# Tuning a minibinder against an MmcQ/YjbR family protein

The target is an MmcQ/YjbR family DNA-binding protein from Leuconostoc falkenbergense.

Target sequence: MTNNLHKDRIKHFTTFGQKLPHAKVYYREDWQIIYFDLAGKMFGLMSPTLSDEAIITLKGDPDSNRELRDMYPDISAGYHVNKRHWISIKLNTEQLSDQEIDAMIKQSYLLVFNNLPAPLRREFTENNW

Starting binder sequence: MPDYENMTKEEKQGEFFKSLLVIAGAVSAAEVDKLSPEEGTEKMKEYAASKGLDADKLLKLFQ

The two are predicted to dock like this:
């Protein structure tokens, strides 16, 4: 069953995000979603259970986001966030591999990292990057 | 609706709550697209109450 091939995606992307330096990825009880945090800044939001409507919402460069939305029917403008800077990806997609979505998670992380105040970026780089 | 950068704090909060409702699976994307930002905030409060969460705490996270 194709849905069984994807049932570990939520755990996989959570684990991938947790491996990014200084990132915290965890279930937020108050928001009822999986939250991707870097230094108090959001770099992703993910559905906590797999369904046909389950998504991961990630930050991206506006031009890249437009190209991705044009290329992949399973990618849409971020649901009710800044649509220029955020996209939503169906977690049951067969249009993108896990590795392609991993790269998008990393890209979202890097955009947030590069926008952190310079003292914090230096601290993170000196302590482990 | 104004561009995101021109939205008020309250409008941004409501739109973000609409995003959370979809991501959590509480409201379909089609249904949430019909909501104003104010309706999104009220819907999130209703959802939080249904889960036994304090809706006033959700509002404080944006203050």
């Amino acid at each position: 069953m194709t849905n069984n091939l994807h049932k570990d995606r939520i755990k996989h992307f959570t684990t991938f995000g947790q491996k990014l330096p200084h990132a915290k990825v965890y279930y937020r009880e108050d928001w009822q979603i999986i939250y991707f945090d870097l230094a108090g800044k959001m770099f992703g939001l993910m559905s906590p259970t797999l369904s046909d409507e389950a998504i991961i919402t990630l930050k991206g460069d506006p031009d890249s986001n437009r190209e991705l939305r044009d290329m992949y029917p399973d990618i849409s403008a971020g649901y009710h966030v800044n649509k220029r800077h955020w996209i939503s990806i169906k977690l049951n997609t067969e249009q993108l591999s896990d590795q392609e979505i991993d790269a998008m998670i990393k890209q979202s992380y890097l955009l947030v990292f590069n926008n952190l105040p310079a003292p914090l970026r230096r601290e993170f780089t000196e302590n482990n990057w | 609706m104004p561009d995101y950068e021109n939205m008020t704090k309250e409008e941004k909060q409501g739109e973000f709550f609409k995003s959370l409702l979809v991501i959590a699976g509480a409201v379909s994307a089609a249904e949430v697209d019909k909501l104003s930002p104010e309706e999104g905030t009220e819907k999130m409060k209703e959802y939080a109450a249904s889960k036994g969460l304090d809706a006033d705490k959700l509002l404080k996270l944006f203050q």

Every structure and binding outcome here is predicted in silico, not measured.

## Design 1

In our computational screen, Ser19Asn/Ile23Trp/Lys51Gln/Leu61Asn is predicted to weaken binding greatly. In the starting binder, Ile23 on helix 1 nestles among the target's Ile33, Leu45, Met46, Ser47 and Ile55, while Ser19 hydrogen-bonds to the backbone of target Tyr79. Binder Leu61 meets target Asp30 and Trp31, and Lys51 only grazes target Gln32.

The variant cannot be placed reliably, so its contacts are unknown. Tryptophan may be too bulky for that largely hydrophobic pocket, though any of the substitutions could contribute. The starting binder remains the working design.

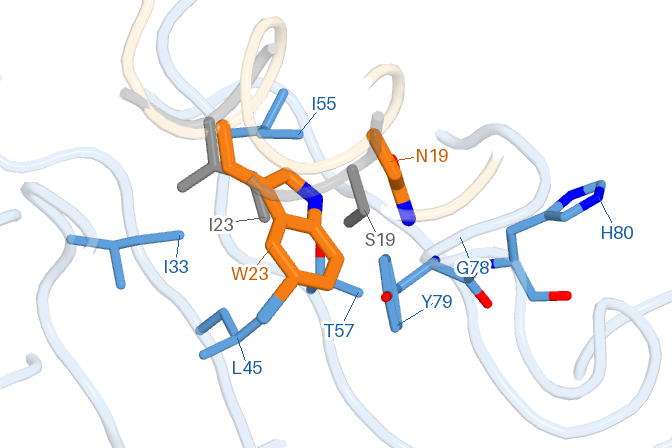
Ile23Trp and Ser19Asn near target Ile33, Leu45, Tyr79 and His80, with old side chains in gray, new ones in orange and target residues in blue. Here and below, any dashes link polar atoms that lie close in one sampled model; the text goes by what most predictions agree on, which may be fewer bonds.

## Design 2

What Ile23Glu/Ala29Ile/Leu53Lys/Leu61Pro produces is weaker predicted binding, so it is dropped. In the working design, Ala29 rests against target Tyr79, and loop residue Leu53 lies along target Glu29, Asp30 and Gln32. No dependable arrangement emerges for the variant. Burying glutamate in the Ile23 pocket would probably be costly, and proline could distort helix 4, but neither effect is isolated.

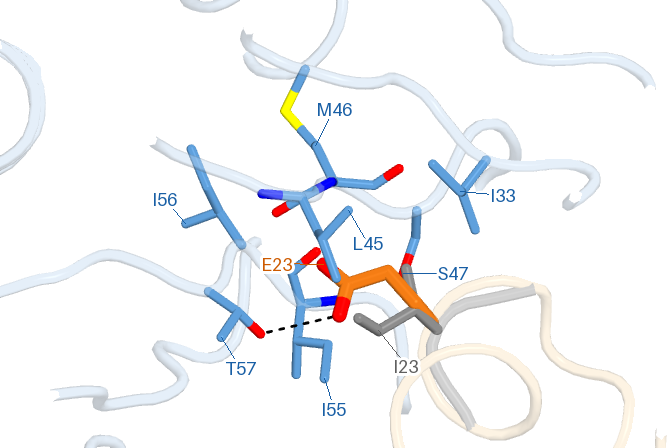
Ile23Glu among target Ile33, Leu45, Met46 and Ile55.

## Design 3

Here's the takeaway for Glu15Ile/Lys18Arg/Val22Arg/Ala24Met: predicted binding deteriorates. All four sit on helix 1, where Glu15 and Lys18 contact target His80, Val22 meets target Tyr79, and Ala24 meets target Gln32. Isoleucine cannot reproduce the side-chain hydrogen bonding of Glu15, and longer residues at 22 and 24 might crowd the interface. The variant's placement is too uncertain to check either idea, and the working design stays.

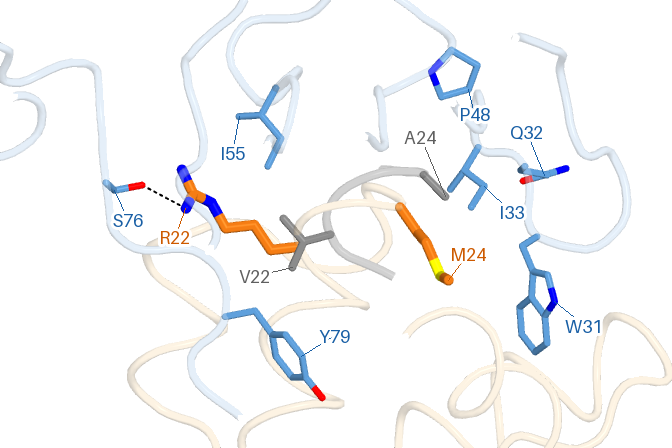
Ala24Met and Val22Arg with target Trp31, Gln32, Ile55 and Tyr79.

## Design 4

Phe16Leu/Leu20Val/Ser28Leu/Asp33Trp in the binder is expected to lower affinity sharply, and is discarded. Binder Phe16 and Leu20 both lean on target Trp31, with Phe16 also reaching target Met42 and Leu45. Binder Asp33 hydrogen-bonds to target His80, and Ser28 skims target Glu53. The new contacts are unresolved, but shrinking two neighbouring hydrophobic side chains plausibly leaves the target's tryptophan poorly covered.

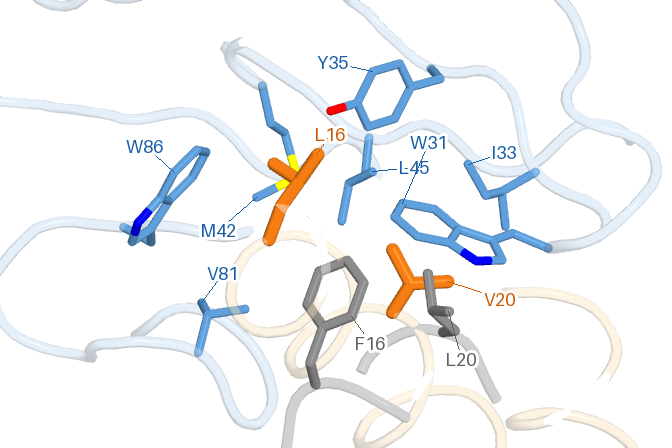
Phe16Leu and Leu20Val, overlaid on the working design's pose, near target Trp31, Met42 and Leu45.

## Design 5

The screen predicts that Leu20Asp weakens binding greatly. Here a single substitution is responsible. Leucine offers a nonpolar surface to the ring of target Trp31, whereas aspartate is short, charged and expensive to strip of water. That mismatch probably explains why the variant has no trustworthy bound position. Leu20 stays.

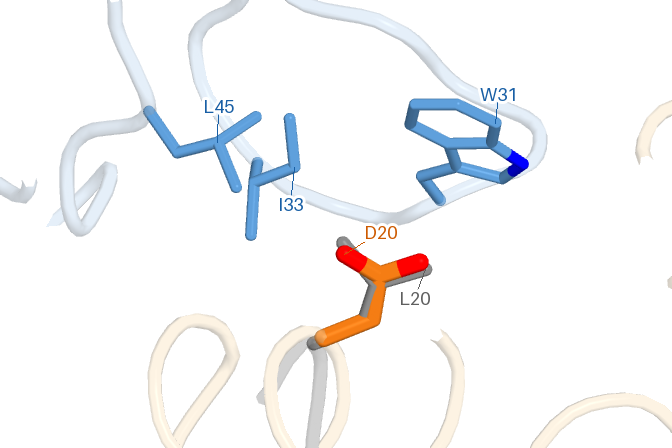
Leu20Asp, superimposed on the working design's pose, beside target Trp31, Ile33 and Leu45.

## Design 6

What Leu20Ile/Ile23Arg/Ala24Val/Leu61Tyr produces, where the target is concerned, is much weaker modelled binding. The original residues cover the hydrophobic pocket and target Asp30 through Gln32, and their replacements cannot be located with confidence. Arginine's length and charge make position 23 a natural suspect, although added beta-branching at 20 and 24 could also strain helix 1. The working design is unchanged.

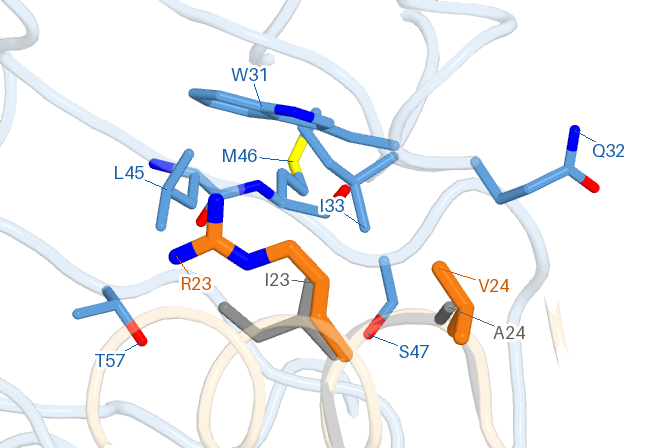
Ile23Arg and Ala24Val, laid over the working design's pose, with target Gln32, Ile33, Leu45 and Met46.

## Design 7

The takeaway for Lys18Tyr/Leu53Gln is that computed binding deteriorates badly, so neither is kept. Binder Lys18 lies against target His80, and Leu53 against target Glu29, Asp30 and Gln32. One substitution trades a flexible chain for a rigid ring, and the other makes a nonpolar contact polar. Without a reliable complex, the contacts don't explain a loss this large.

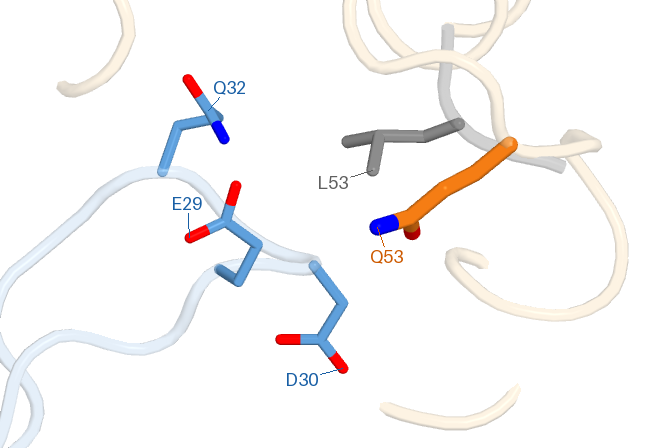
Leu53Gln, mapped onto the working design's pose, next to target Glu29, Asp30 and Gln32.

## Design 8

Ala48Leu in the binder is expected to raise affinity for the target. Alanine at this helix 3 position makes no lasting contact, while leucine reaches far enough to brush target Glu29, Asp30 and Gln32. Meanwhile, binder Leu53 loses its close contact with target Asp30 and Gln32, and Leu61 with target Asp30.

The contacts alone show no obvious net gain, but the larger side chain may fill space beside this stretch of the target and help the binder seat differently. Ala48Leu enters the working design.

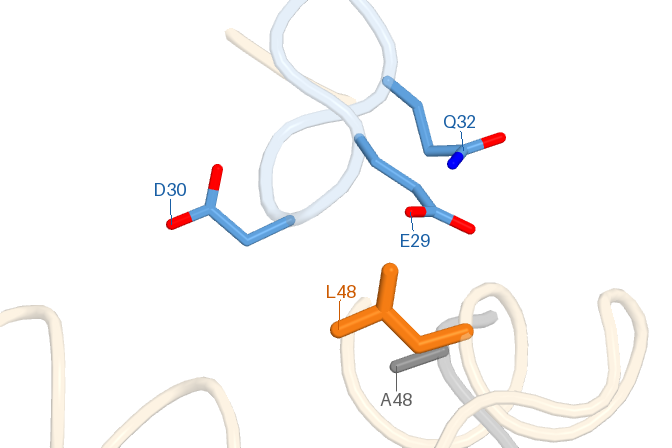
Ala48Leu facing target Glu29, Asp30 and Gln32.

## Design 9

In our screen, Tyr4Asn/Ala24Trp/Asp33Asn/Tyr47Thr is predicted to weaken binding severely. Binder Tyr4 lies against target Val81 and Asn82, Ala24 and Tyr47 both meet target Gln32, and Asp33 by now has no stable contact. The variant's position is uncertain. Removing two aromatic rings could cost contact surface, and tryptophan may not fit where alanine does. The set is dropped.

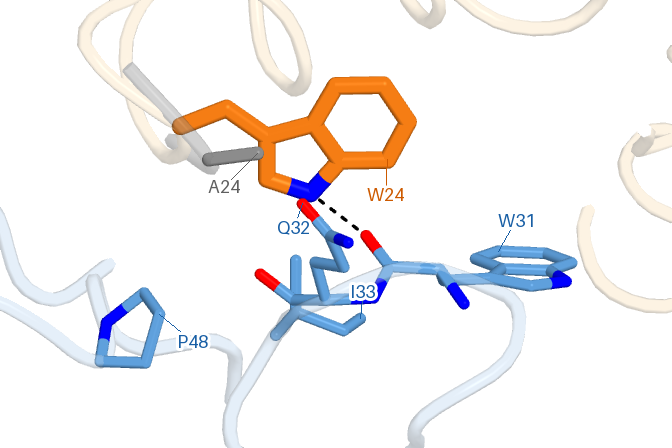
Ala24Trp near target Trp31, Gln32, Ile33 and Pro48.

## Design 10

What Val22Leu/Ile23Leu produces is weaker predicted binding. Binder Leu22 touches target Tyr79 just as valine does. Leu23 keeps target Leu45, Met46 and Ile55, along with its backbone hydrogen bond to target Ser47, but no longer fits snugly against target Ile33 or Ser47. Moving the side chain's branch point seems to fill the pocket less well in this setting, though the two substitutions are not separated. The working design stays.

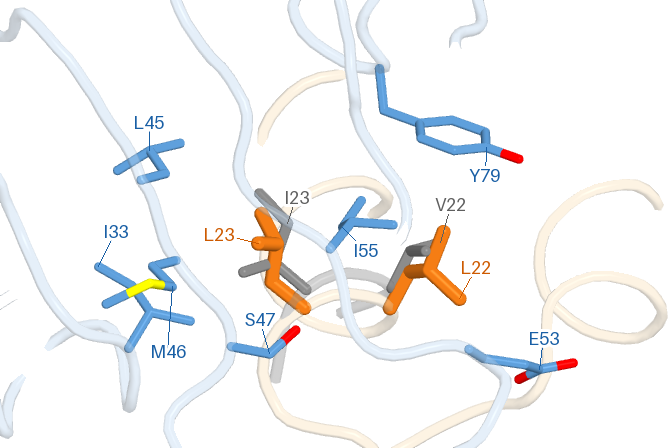
Ile23Leu and Val22Leu with target Ile33, Leu45, Ile55 and Tyr79.

## Design 11

Here's the takeaway for Phe16Arg: modelled binding deteriorates. Arginine still lies against target Trp31 but gives up target Met42 and Leu45, and binder Tyr4 loses target Asn82. Arginine can pair well with an aromatic ring, but its charged tip is probably a poor substitute for phenylalanine on the rest of this nonpolar patch. Phe16 is retained.

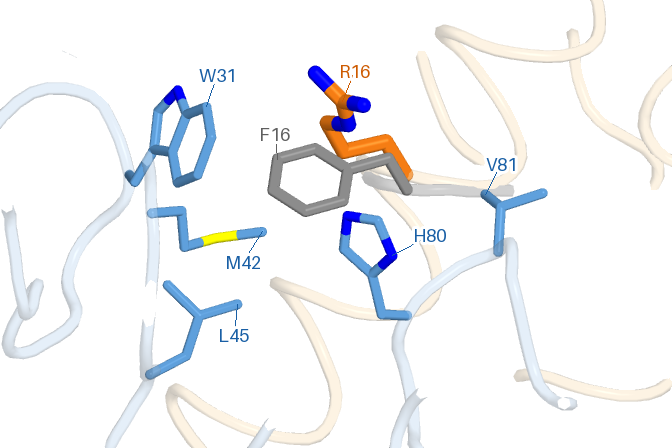
Phe16Arg beside target Trp31, Met42 and Leu45.

## Design 12

Met1Pro/Ser19His/Ile23Leu/Leu61Tyr is expected to raise affinity, and all four join the working design. Binder His19 exchanges serine's hydrogen bond to the target Tyr79 backbone for one to target Thr57, and sits against target Thr57 and His80. Tyr61 reaches target Trp31, where Leu61 has no steady partner, and Pro1 just brushes target Lys83. In return, binder Phe16, Val22 and Met44 lose target Met42, Tyr79 and Trp31, respectively.

Unlike in design 10, Leu23 keeps target Ile33, which suggests that its fit depends on its neighbours. Histidine's longer polar reach and tyrosine's aromatic contact are plausible sources of the gain, but neither is tested alone.

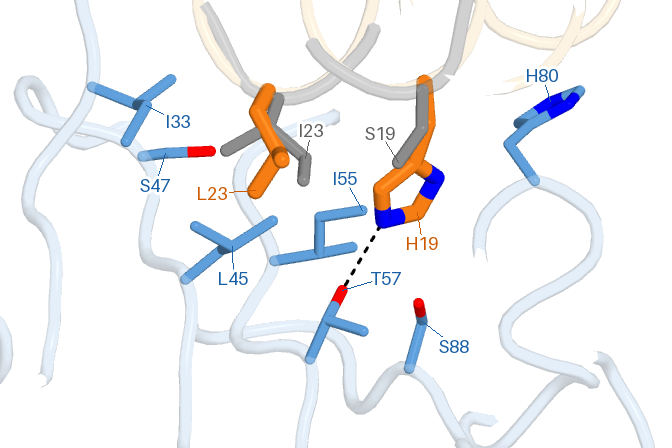
Ile23Leu and Ser19His among target Ile33, Leu45, Thr57 and His80.

## Design 13

The screen predicts that Phe17Met/Val22Leu strengthens binding, and both are carried forward. Binder Val22 only skims target Ser47, Glu53 and Ile55, whereas the longer leucine settles against Ile55. In design 10 the same leucine meets target Tyr79, so the intervening changes may have given it a better-suited partner. Position 17 has no consistent target contact before or after, but an indirect contribution from methionine remains possible.

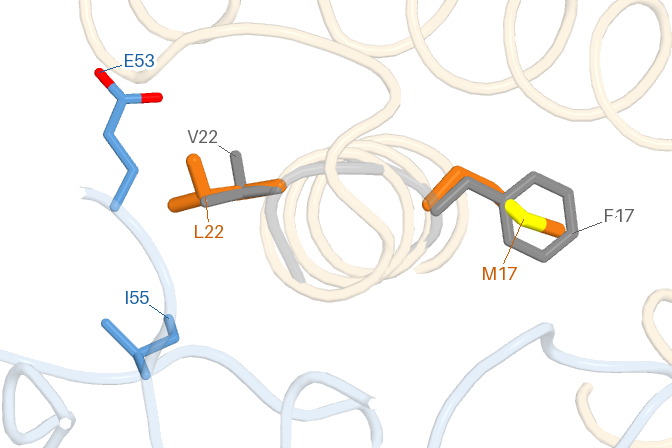
Val22Leu and Phe17Met with target Glu53 and Ile55.

## Design 14

What Phe16Met/His19Ser/Leu23Glu/Leu48Met produces is far weaker computed binding. In the working design, Phe16 contacts target Trp31, Leu45, His80 and Val81, His19 bonds to target Thr57, Leu23 fills the pocket, and Leu48 rests on target Gln32. No convincing complex emerges for the variant. A charge in the pocket is again suspect, as is the loss of the rings at 16 and 19. None is adopted.

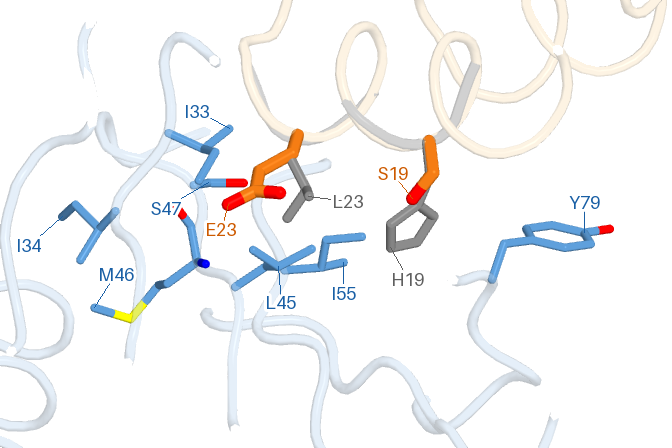
Leu23Glu and His19Ser, overlaid on the working design's pose, near target Ile33, Leu45, Ile55 and Tyr79.

## Design 15

For Leu23Phe, the takeaway is that predicted binding deteriorates sharply. Leucine fits among target Ile33, Leu45, Met46 and Ile55, but with phenylalanine the binder has no well-defined placement. Both are hydrophobic, so this lone substitution points to shape: the pocket probably cannot accommodate a broad, rigid ring. That also fits the tryptophan in design 1. Leu23 stays.

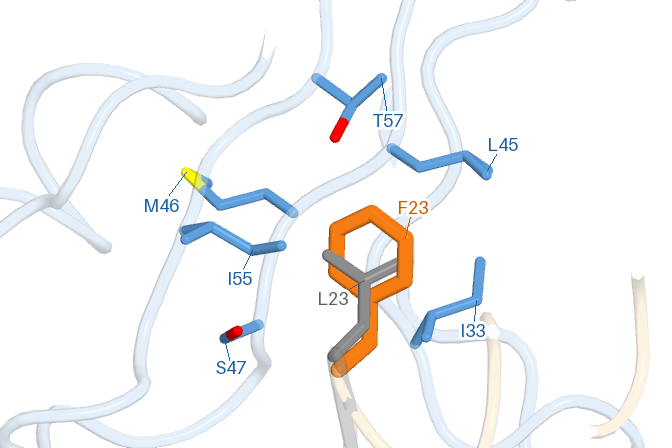
Leu23Phe among target Ile33, Leu45, Met46 and Ile55.

## Design 16

Glu5Gln/Ser28Asn/Ala29Lys/Leu48His in the binder is expected to lower affinity greatly, and is set aside. Gln5 loses glutamate's salt bridge to target Arg84. Lys29 lacks the backbone hydrogen bond that Ala29 makes to target Glu53, although Asn28 contacts that residue more fully than serine does.

Binder His48 leaves target Gln32 for target Asp30 and hydrogen-bonds to its backbone. Binder Leu53 gains target Gln32, while Lys57 and Leu58 on helix 4 lose target Asp30 and Trp31, respectively. The new contacts apparently fail to repay these losses, though no single substitution can be blamed.

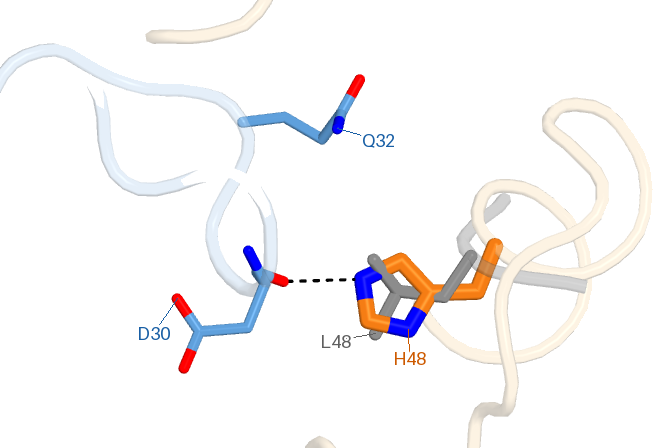
Leu48His beside target Asp30 and Gln32.

## What this target wants from a binder

The best overall is design 13, predicted to bind far better than the start. It carries Met1Pro/Phe17Met/Ser19His/Val22Leu/Ile23Leu/Ala48Leu/Leu61Tyr, and its interface is modelled with confidence.

Final binder sequence: PPDYENMTKEEKQGEFMKHLLLLAGAVSAAEVDKLSPEEGTEKMKEYLASKGLDADKLLKYFQ

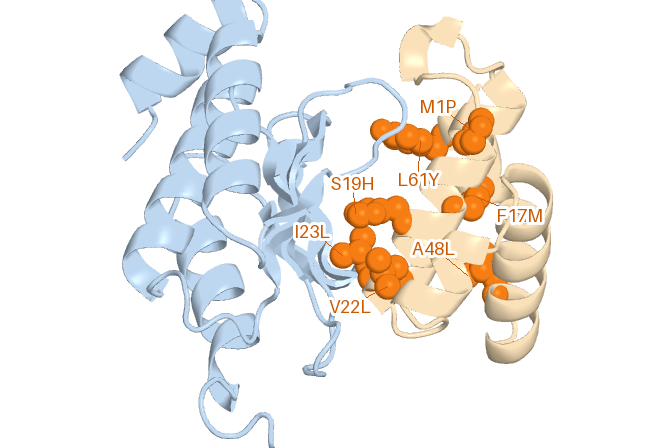
The whole final complex, with the target in pale blue, the binder in pale orange and side chains that differ from the start as orange spheres.

The predictions favor a hydrophobic face on binder helix 1. Position 23 suits a branched aliphatic residue, leucine or isoleucine depending on its neighbours, with its side chain among target Ile33, Leu45, Met46 and Ile55 and its backbone bonded to target Ser47. Binder Phe16 and Leu20 cover target Trp31, joined by Leu58 and Tyr61 from helix 4. Binder His19, bonded to target Thr57, and Leu22, against target Ile55, are favored as parts of combinations.

Around that core, leucine at binder position 48, beside target Gln32, is the only gain traced to a single substitution. The best model also has a salt bridge from binder Glu5 to target Arg84 and a backbone hydrogen bond from binder Ala29 to target Glu53, both probably worth preserving.

The predictions most clearly disfavor charge on the binder's hydrophobic face, as with Arg16 or Asp20, and an aromatic ring at 23. Charged residues at 23 also appear only in designs predicted to bind more weakly, though always alongside other substitutions.